A surface that mixes exposed charges with aromatic and aliphatic side chains sets a binder two tasks at once: it must cover the nonpolar groups, and it must give any polar group it buries a partner in place of water. This largely helical site on putative endonuclease 4 from Megavirus is such a surface, and the binder is a 116-residue nanobody.

Target sequence: MSSKKSKKFEASVKSLVQDLNASSLIGSRCIGVIIHMGKNIPINNISVDEAINNYILGLRHALSQTPESTKIILETGASQGSEVASRIDGLAKIYFGLDEAERDRIFFCIDTCHIWATGYDISGSVGVKKFFREFDKKIGIENISCIHFNDSKTGLESKVDRHADLGYGEIKESGLMAVAEFAKSYNIPLIMETPLDAINVKTNREVTFAEEFRKVKKWINSSNLKK

Starting nanobody: QVQLVESGGGLVQPRGSLRLSCAASGFTSTIVFMSWYRQAPGKEREMVSTILVKNNRKNYSDSVKGRFTISRDNAKNTVYLHMNSLKPEDTAVYYCNAKSFDENPWGQGTQVTVSS

Structure prediction before any mutation:
């Protein structure tokens, strides 16, 4: 039973328990522990549903070993390799496979690069609304606690996770703006995980966090003018 | 029918306290957050406080931080605004707002008057 990937998943669950216990010391300021464990679940010689059940059992174990005040945040995946539950349907199976008390401790992080790589076309406002409508219908957007706000170096449905600096990747600016507008509209924090490796043509140097932060602020503030 | 019903407004002396409540009913999708706004005469409506229903995370405008507390009933259908250390500049109509994917209703408003 001890495959290399099974041992990785077991280590991930152990690390989650440790991180949840550490988060309890921070208290109410901590929104939860973000995890991306679907890439570590063994799928060889088992069904997708069995793999999802193993994910659920890992989450249940971590919840049982940690204070009830702590939260787990499931990050959307890029469908890279054998990743389990990278689509909304798979995440919904995990979420509703837990009981009501367990679900109270479960939240989601939407990574814009990952959902794009999985095949969710967020290149414009129509596609962004379609994604969040499906999420709301199948899980509930009230369960989204943050958005990892990244561009992508690869194209739609590439199934390759490669973050790009905002405006320097394959996701159209109109789509990124629509995500930022959605986040503001629903009080969802944006967290940038951009690599800061693109060259800004105006300064002829690498993009900085300050430049990206100003871009995001400009996007959010321009949408407010219509209010 | 989606409804928000505010209550608890009134006339109060400076440094006094009031508790506003807002009862929500009839939503077809899950409420993501509930908010209190206020509008003083001749001014634009401004955010006072917001509570995210699922994780109970709370935000306050700078003008009310430390004086006002937003809270939610365990039944999850009612939110409160506990207003302490009231000032004449807190005089306004206070509105409840709730947002779900499909609905964004406002309550009718409740008048709070702090005598000078």
């Amino acid at each position: 039973m001890s495959s290399k990937k099974s041992k990785k998943f077991e280590a991930s669950v152990k690390s989650l328990v440790q991180d949840l216990n550490a988060s309890s010391l921070i208290g109410s300021r901590c929104i939860g522990v973000i995890i991306h464990m679907g890439k570590n679940i063994p799928i060889n010689n088992i069904s997708v549903d069995e793999a999802i059940n193993n994910y659920i059992l890992g989450l249940r174990h971590a919840l049982s070993q940690t204070p009830e005040s702590t939260k787990i945040i499931l990050e959307t995946g890029a469908s890279q390799g054998s990743e389990v539950a990278s689509r909304i349907d798979g995440l919904a199976k995990i979420y509703f496979g837990l009981d009501e008390a367990e679900r109270d401790r479960i939240f989601f992080c939407i990574d814009t690069c990952h959902i794009w790589a999985t095949g969710y076309d967020i290149s414009g406002s129509v596609g962004v609304k379609k994604f969040f409508r499906e999420f709301d219908k199948k899980i509930g957007i009230e369960n989204i606690s943050c958005i990892h706000f990244n561009d992508s170096k690869t194209g739609l449905e590439s199934k390759v996770d490669r973050h790009a600096d905002l405006g320097y990747g394959e996701i159209k600016e109109s789509g990124l703006m629509a995500v930022a507008e959605f986040a503001k509209s629903y009080n969802i924090p944006l967290i940038m995980e951009t690599p800061l490796d693109a060259i800004n043509v105006k300064t002829n140097r690498e993009v900085t966090f300050a430049e990206e932060f100003r871009k995001v602020k400009k996007w959010i503030n321009s949408s407010n003018l219509k209010k | 029918q989606v409804q928000l019903v505010e209550s608890g407004g009134g006339l109060v002396q400076p440094r006094g306290s009031l508790r506003l409540s807002c009862a929500a009913s009839g939503f077809t999708s899950t409420i993501v957050f509930m908010s209190w706004y206020r509008q003083a005469p001749g001014k634009e409506r401004e955010m006072v406080s917001t509570i995210l229903v699922k994780n109970n995370r709370k935000n306050y405008s700078d003008s009310v931080k430390g004086r006002f507390t937003i809270s939610r009933d365990n039944a999850k259908n009612t939110v409160y605004l506990h207003m302490n250390s009231l000032k004449p500049e807190d005089t306004a109509v206070y509105y409840c707002n709730a947002k779900s994917f499909d609905e964004n209703p406002w309550g009718q408003g409740t008048q709070v008057t702090v005598s000078s």

Nothing here is measured in the laboratory; the structures and the effects of mutations are all computed. Numbering runs sequentially along each chain and follows no antibody scheme.

In the starting model, the nanobody's CDR1 loop lies against target Ile141, Glu142 and Tyr186. CDR2 reaches the region around target Tyr95 and Phe107, and CDR3 meets the helical surface bearing target Phe132, Arg133 and Asp136. Each design makes one mutation in the current lead, initially the starting nanobody, and only a predicted improvement is carried forward.

## Design 1: Ser29→Asp

The Ser29→Asp variant has far lower predicted affinity for the target than the current lead. Ser29, in CDR1, only grazes target Asp136, and with aspartate in its place the nanobody has no reliable placement. Repulsion between neighboring carboxylates may contribute, although there is no dependable structure to confirm it.

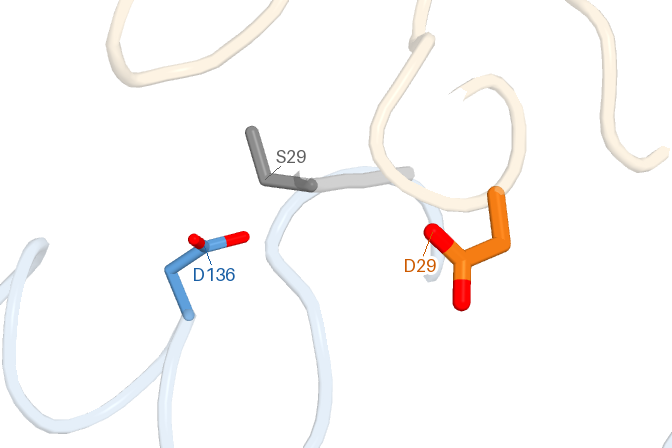
Ser29→Asp is overlaid on the earlier pose near target Asp136, with the old side chain gray, the new one orange and the target blue. Throughout, dashed lines are the polar contacts of just the one model drawn; a bond that most other predictions lack is treated as absent in the text.

## Design 2: Asn55→Gly

One would expect the Asn55→Gly variant to bind more tightly than the current lead. Asn55 in CDR2 rests against Phe107 on a target strand, which glycine hardly reaches, and binder Lys54 also gives up its contact with target Glu142. Lost contacts do not explain a gain, but glycine may let the loop adopt a less strained backbone. This design becomes the current lead.

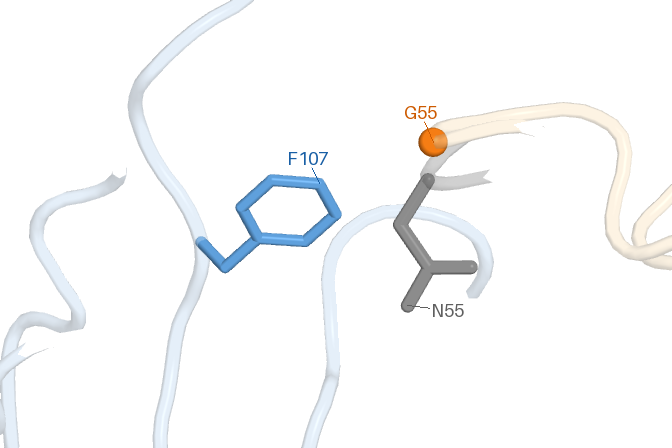
Asn55→Gly is shown beside target Phe107.

## Design 3: Lys99→Asp

Relative to the current lead, Lys99→Asp greatly weakens the predicted association. Lys99 in CDR3 lies along target Ser185 and Tyr186, whereas aspartate only brushes target Lys129 and Tyr186. The nanobody shifts: target Glu142 leaves binder Thr30 and Val32, meets binder Leu52 and forms a salt bridge with binder Lys54, which loses its hydrogen bond to target Tyr95. The new salt bridge apparently cannot pay for the rearrangement.

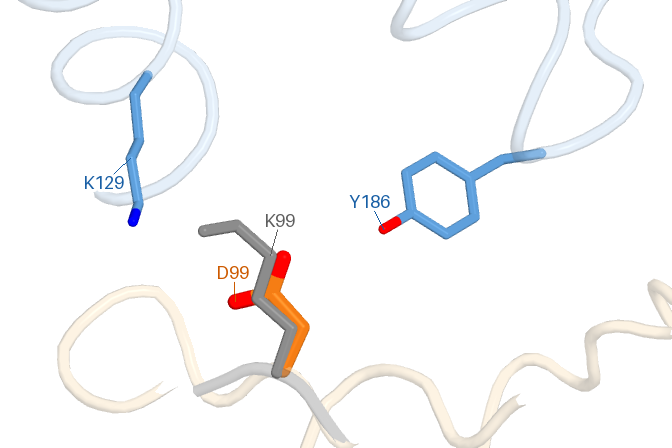
Lys99→Asp is shown with target Lys129 and Tyr186, the old binder overlaid on the new pose.

## Design 4: Val32→Asn

For the Val32→Asn variant, computed affinity is much lower than for the current lead. Val32 in CDR1 sits among target Ile141, Glu142 and Tyr186, and asparagine keeps only the tyrosine contact. A flat, polar amide probably cannot reproduce the fit of valine's compact hydrocarbon branch.

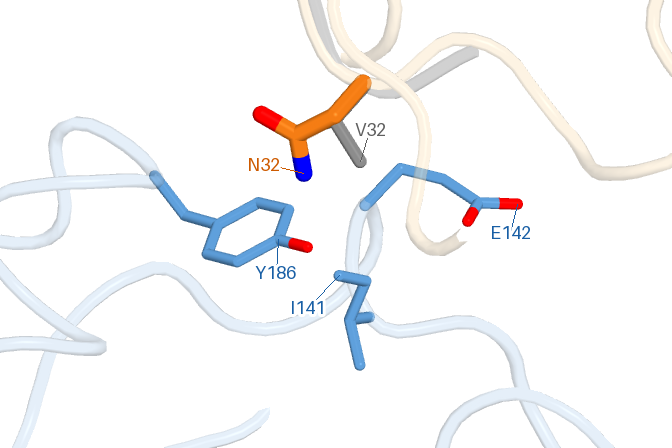
Val32→Asn is shown among target Ile141, Glu142 and Tyr186.

## Design 5: Met34→Glu

The Met34→Glu variant is expected to bind about as tightly as the current lead. Neither side chain at this CDR1 position makes lasting contact with the target, which may be why the added charge matters little. Binder Phe33 picks up a contact with target Asn187 without evident benefit, and Met34 stays.

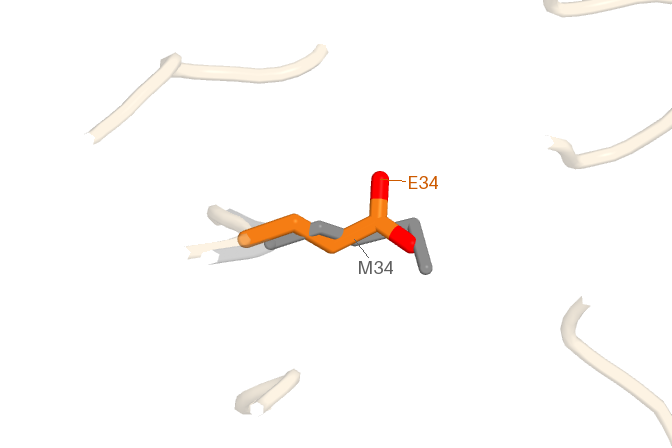
Met34→Glu is shown with no target residue near enough to draw.

## Design 6: Thr30→Pro

Compared with the current lead, Thr30→Pro weakens the modelled association. Thr30 in CDR1 leans on target Glu142, while proline only skims that residue and target Asp136. The looser contact is a plausible cause, and the proline ring may also restrict the loop unfavorably.

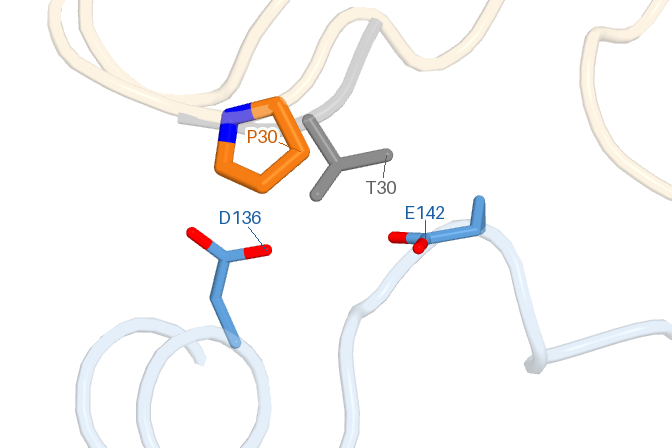
Thr30→Pro is shown near target Asp136 and Glu142.

## Design 7: Lys54→Met

Predicted affinity for the Lys54→Met variant falls far below that of the current lead. Lys54 in CDR2 hydrogen-bonds to target Tyr95 and Asn143 and to the backbone of target Arg103 and Ile106, while lying against target Asp104, Phe107 and Asn143. Methionine yields no trustworthy bound arrangement. It has a similarly flexible chain but cannot donate hydrogen bonds, which suggests that lysine's ammonium group is what matters.

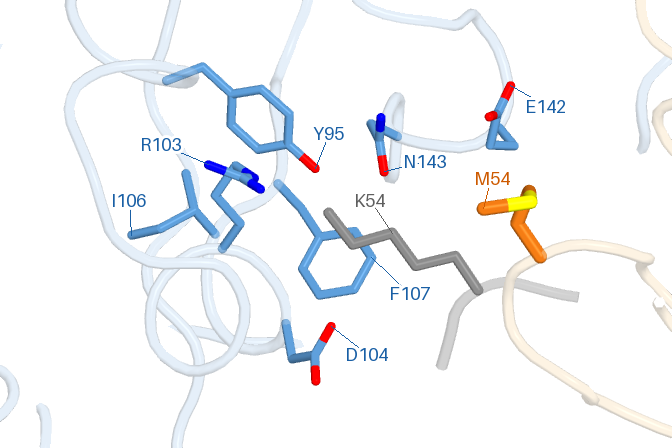
Lys54→Met is shown with target residues including Tyr95, Arg103, Ile106 and Asn143.

## Design 8: Ser29→Leu

One would expect the Ser29→Leu variant to bind more weakly than the current lead. Like serine, leucine scarcely reaches target Asp136. Elsewhere, binder Phe101 gains a backbone hydrogen bond to target Tyr186, but binder Lys99 leaves target Ser185 and binder Asp102 loses a salt bridge with target Arg133. Since both an acidic and a nonpolar replacement fare worse, serine's small size may suit the loop.

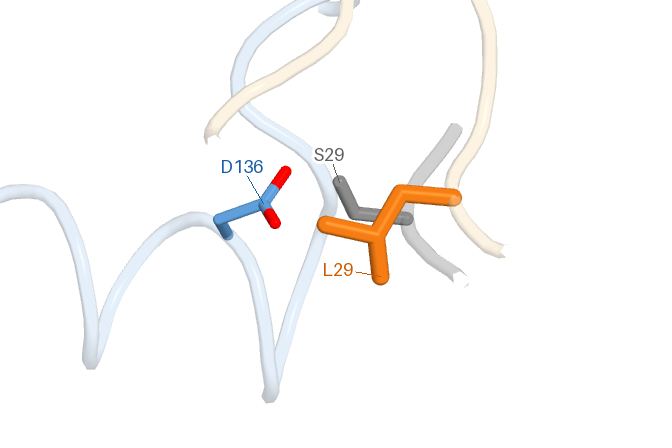
Ser29→Leu is shown beside target Asp136.

## Design 9: Lys54→Tyr

Against the current lead, Lys54→Tyr is predicted to weaken the association severely. The nanobody has no convincing position on the target, so no new contacts can be read. Tyrosine can donate a hydrogen bond, but a neutral hydroxyl on a rigid ring seems a poor substitute for a flexible cation reaching target Tyr95, Asn143 and the nearby backbone.

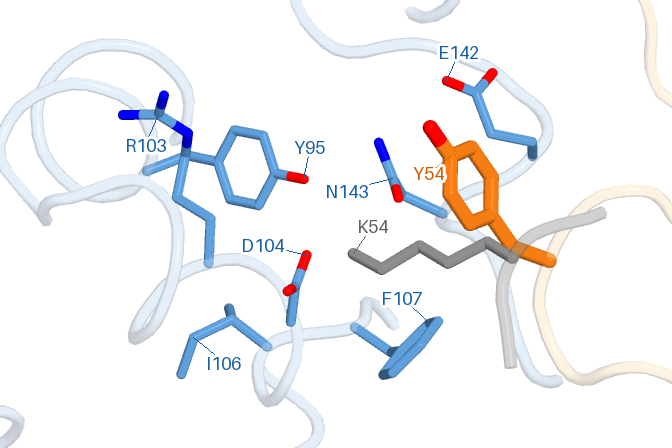
Lys54→Tyr is shown with target residues including Tyr95, Asp104, Phe107 and Asn143.

## Design 10: Val32→His

The Val32→His variant has much lower modelled affinity than the current lead. Histidine stays against target Ile141 and Tyr186 and adds hydrogen bonds to target Asp136 and Tyr186, but loses valine's contact with target Glu142. The pose shifts, taking binder Thr30 off that glutamate and bringing binder Lys54 onto it. Lys54 also loses its hydrogen bonds to target Tyr95 and the Arg103 backbone. Accommodating the larger ring appears to cost more than its bonds return.

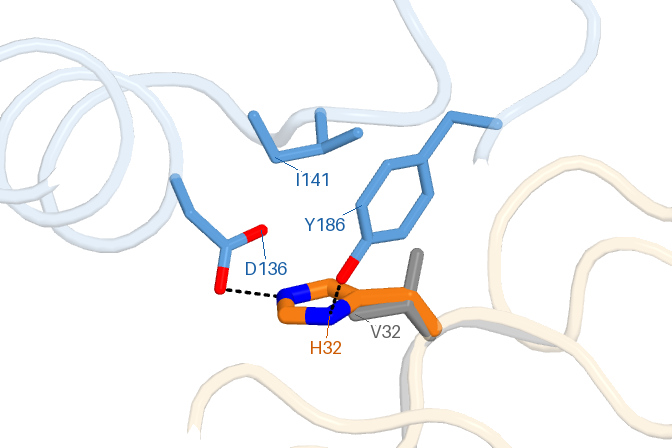
Val32→His is shown with target Asp136, Ile141 and Tyr186, the old binder overlaid on the new pose.

## Design 11: Lys99→Gly

One would expect the Lys99→Gly variant to hold the target about as tightly as the current lead. Glycine gives up the contacts with target Ser185 and Tyr186, so these seem dispensable. The penalty for Lys99→Asp therefore probably comes from introducing aspartate more than from removing lysine. The current lead keeps Lys99.

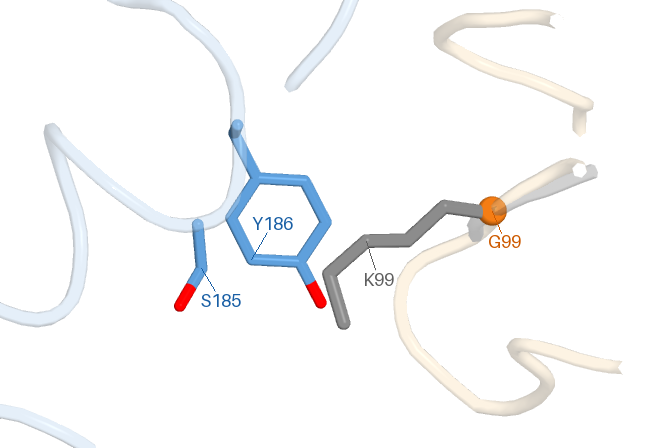
Lys99→Gly is shown beside target Ser185 and Tyr186.

## Design 12: Leu52→Lys

Relative to the current lead, Leu52→Lys strengthens the predicted association. Leu52 in CDR2 has no persistent target contact, whereas lysine lies against Asn187 in a target loop and hydrogen-bonds to its backbone. The likely advantage is a longer side chain tipped with a donor that suits a backbone carbonyl. This design, carrying both Lys52 and Gly55, becomes the current lead.

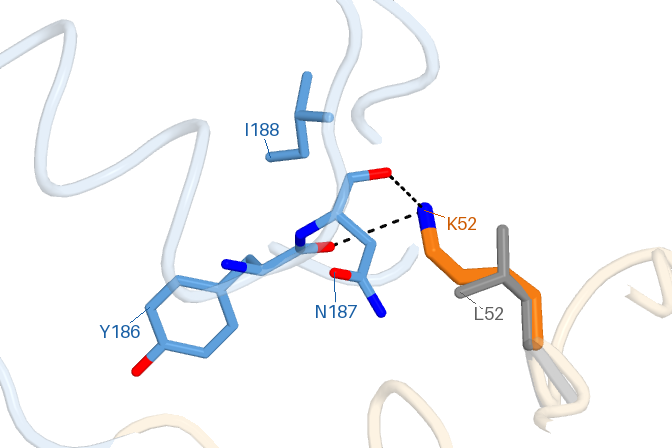
Leu52→Lys is shown with target Tyr186, Asn187 and Ile188.

## Design 13: Phe101→Asp

For the Phe101→Asp variant, predicted affinity is far lower than for the current lead. Phe101 in CDR3 nestles among target Phe132, Ile141 and Phe182, along with Lys129, Arg133 and Asp136, and its backbone hydrogen-bonds to target Tyr186. Aspartate holds none of these contacts, and the nanobody docks differently. A short, charged group is presumably unable to fill this partly hydrophobic pocket.

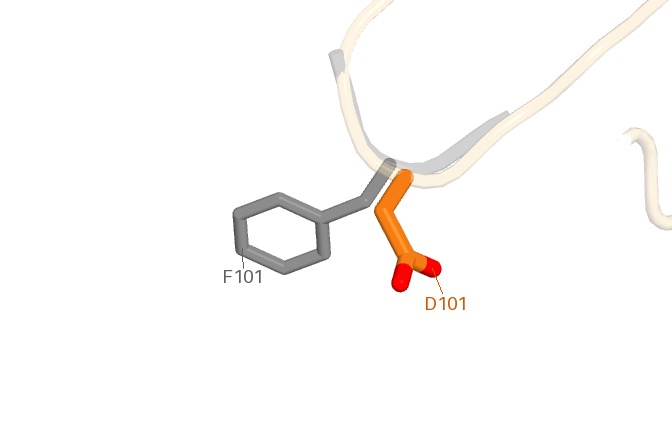
Phe101→Asp is shown with the old binder overlaid on the new pose and no target residue near enough to draw.

## Design 14: Phe101→Trp

The Phe101→Trp variant is expected to bind much more weakly than the current lead. Tryptophan occupies the same pocket but loses the contact with target Lys129 and the backbone hydrogen bond to target Tyr186. Binder Lys52 also lets go of target Asn187, and binder Lys99 of target Ser185. Aromatic character alone seems insufficient, perhaps because the bulkier ring disturbs how the neighboring residues seat.

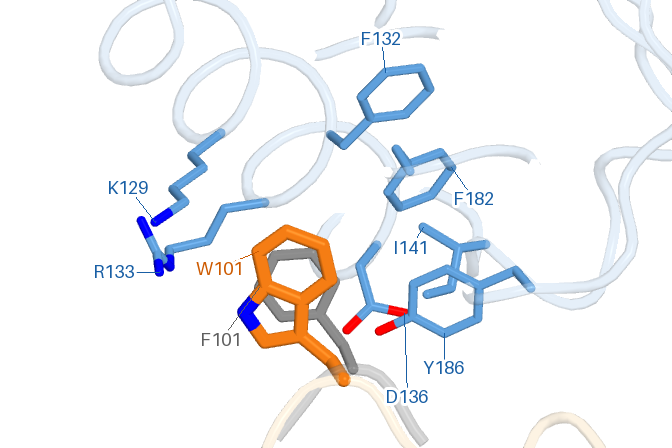
Phe101→Trp is shown among target residues including Phe132, Arg133, Ile141 and Phe182.

## Design 15: Asp102→Gln

Compared with the current lead, Asp102→Gln sharply weakens the computed association. Asp102 in CDR3 forms a salt bridge with target Arg133, and with neutral glutamine the complex cannot be modelled with confidence. Although this aspartate lies near the like charge of target Asp136 in the starting model, its pairing with the arginine appears to matter more in the current lead.

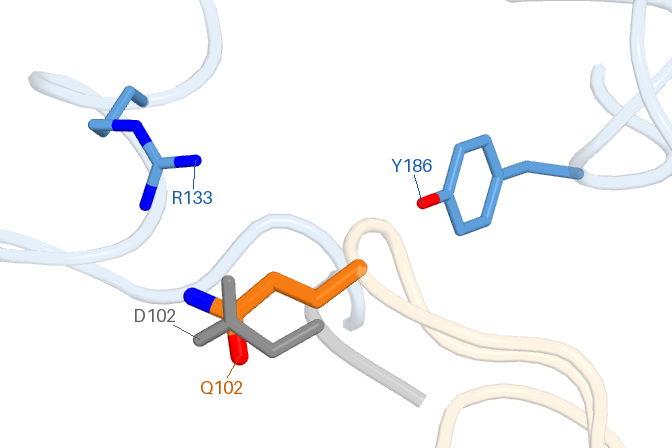
Asp102→Gln is overlaid on the earlier pose, with target Arg133 and Tyr186.

## Design 16: Lys54→Pro

The Lys54→Pro variant has far lower predicted affinity than the current lead, and no dependable pose emerges. Proline has neither the reach nor the donor group to replace lysine's hydrogen bonds to target Tyr95, Arg103, Ile106 and Asn143. It may distort CDR2, but loss of the ammonium group is the simplest explanation that also covers methionine and tyrosine.

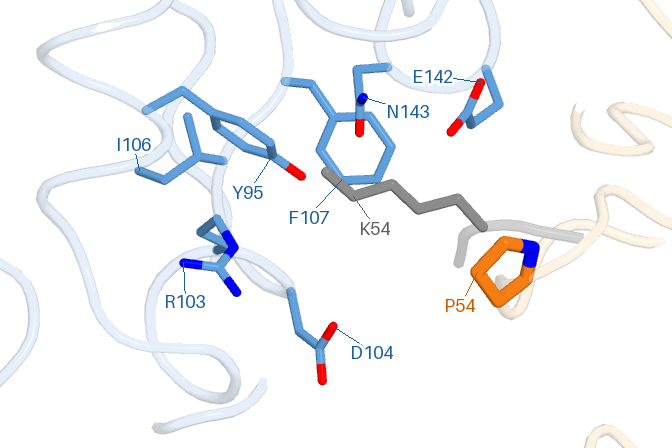
Lys54→Pro is shown with target residues including Tyr95, Arg103, Ile106 and Asn143.

## Design 17: Val32→Ile

One would expect the Val32→Ile variant to bind far more weakly than the current lead. Isoleucine touches target Ile141, Glu142 and Tyr186 just as valine does, so the local contacts do not explain the drop. Binder Lys52, however, loses both its hydrogen bond and its packing with target Asn187. Taken with asparagine and histidine, this suggests a space closely matched to valine, where even an extra methylene affects the wider interface.

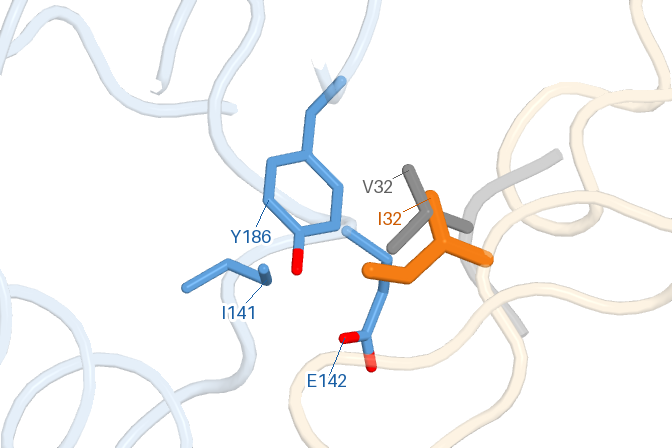
Val32→Ile is shown among target Ile141, Glu142 and Tyr186.

## What the predictions favor

The best design overall is Leu52→Lys/Asn55→Gly. It is predicted to bind far better than the starting nanobody, and its interface is modelled with confidence.

Final nanobody: QVQLVESGGGLVQPRGSLRLSCAASGFTSTIVFMSWYRQAPGKEREMVSTIKVKGNRKNYSDSVKGRFTISRDNAKNTVYLHMNSLKPEDTAVYYCNAKSFDENPWGQGTQVTVSS

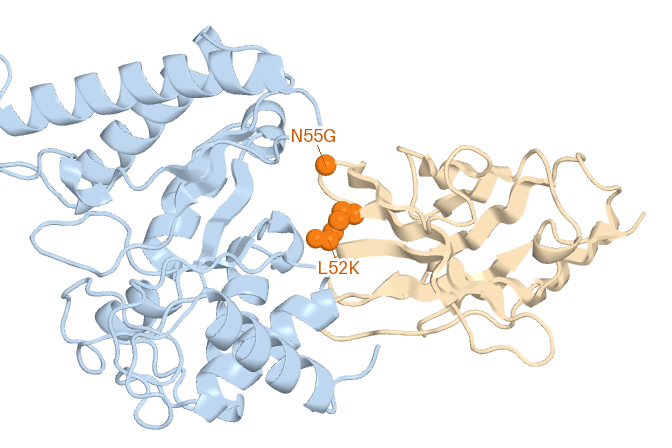
The final complex is shown with the target pale blue, the binder pale orange and the Leu52→Lys/Asn55→Gly changes as orange spheres.

The predictions favor a binder with a polar anchor in CDR2 and a hydrophobic one in CDR3. Position 54 calls for lysine, whose flexible, charged tip reaches target Tyr95, Asn143 and the backbone of Arg103 and Ile106. Position 101 calls for phenylalanine, sized for the pocket around target Phe132, Ile141 and Phe182, with aspartate at 102 to pair with target Arg133. In CDR1, valine at 32 fits against target Ile141, Glu142 and Tyr186, and serine at 29 and threonine at 30 are preferred to the replacements tried.

The predicted gains come from either side of binder Lys54: a long hydrogen-bond donor at 52 that reaches the backbone of target Asn187, and glycine at 55. Glutamate at binder position 34 and glycine at 99 are tolerated without benefit.

The models disfavor aspartate at binder positions 29, 99 and 101, removal of the charge at 54 or 102, and extra bulk at 32 or 101, even when the mutation looks conservative. A new hydrogen bond or salt bridge appears worthwhile only when the rest of the interface stays seated.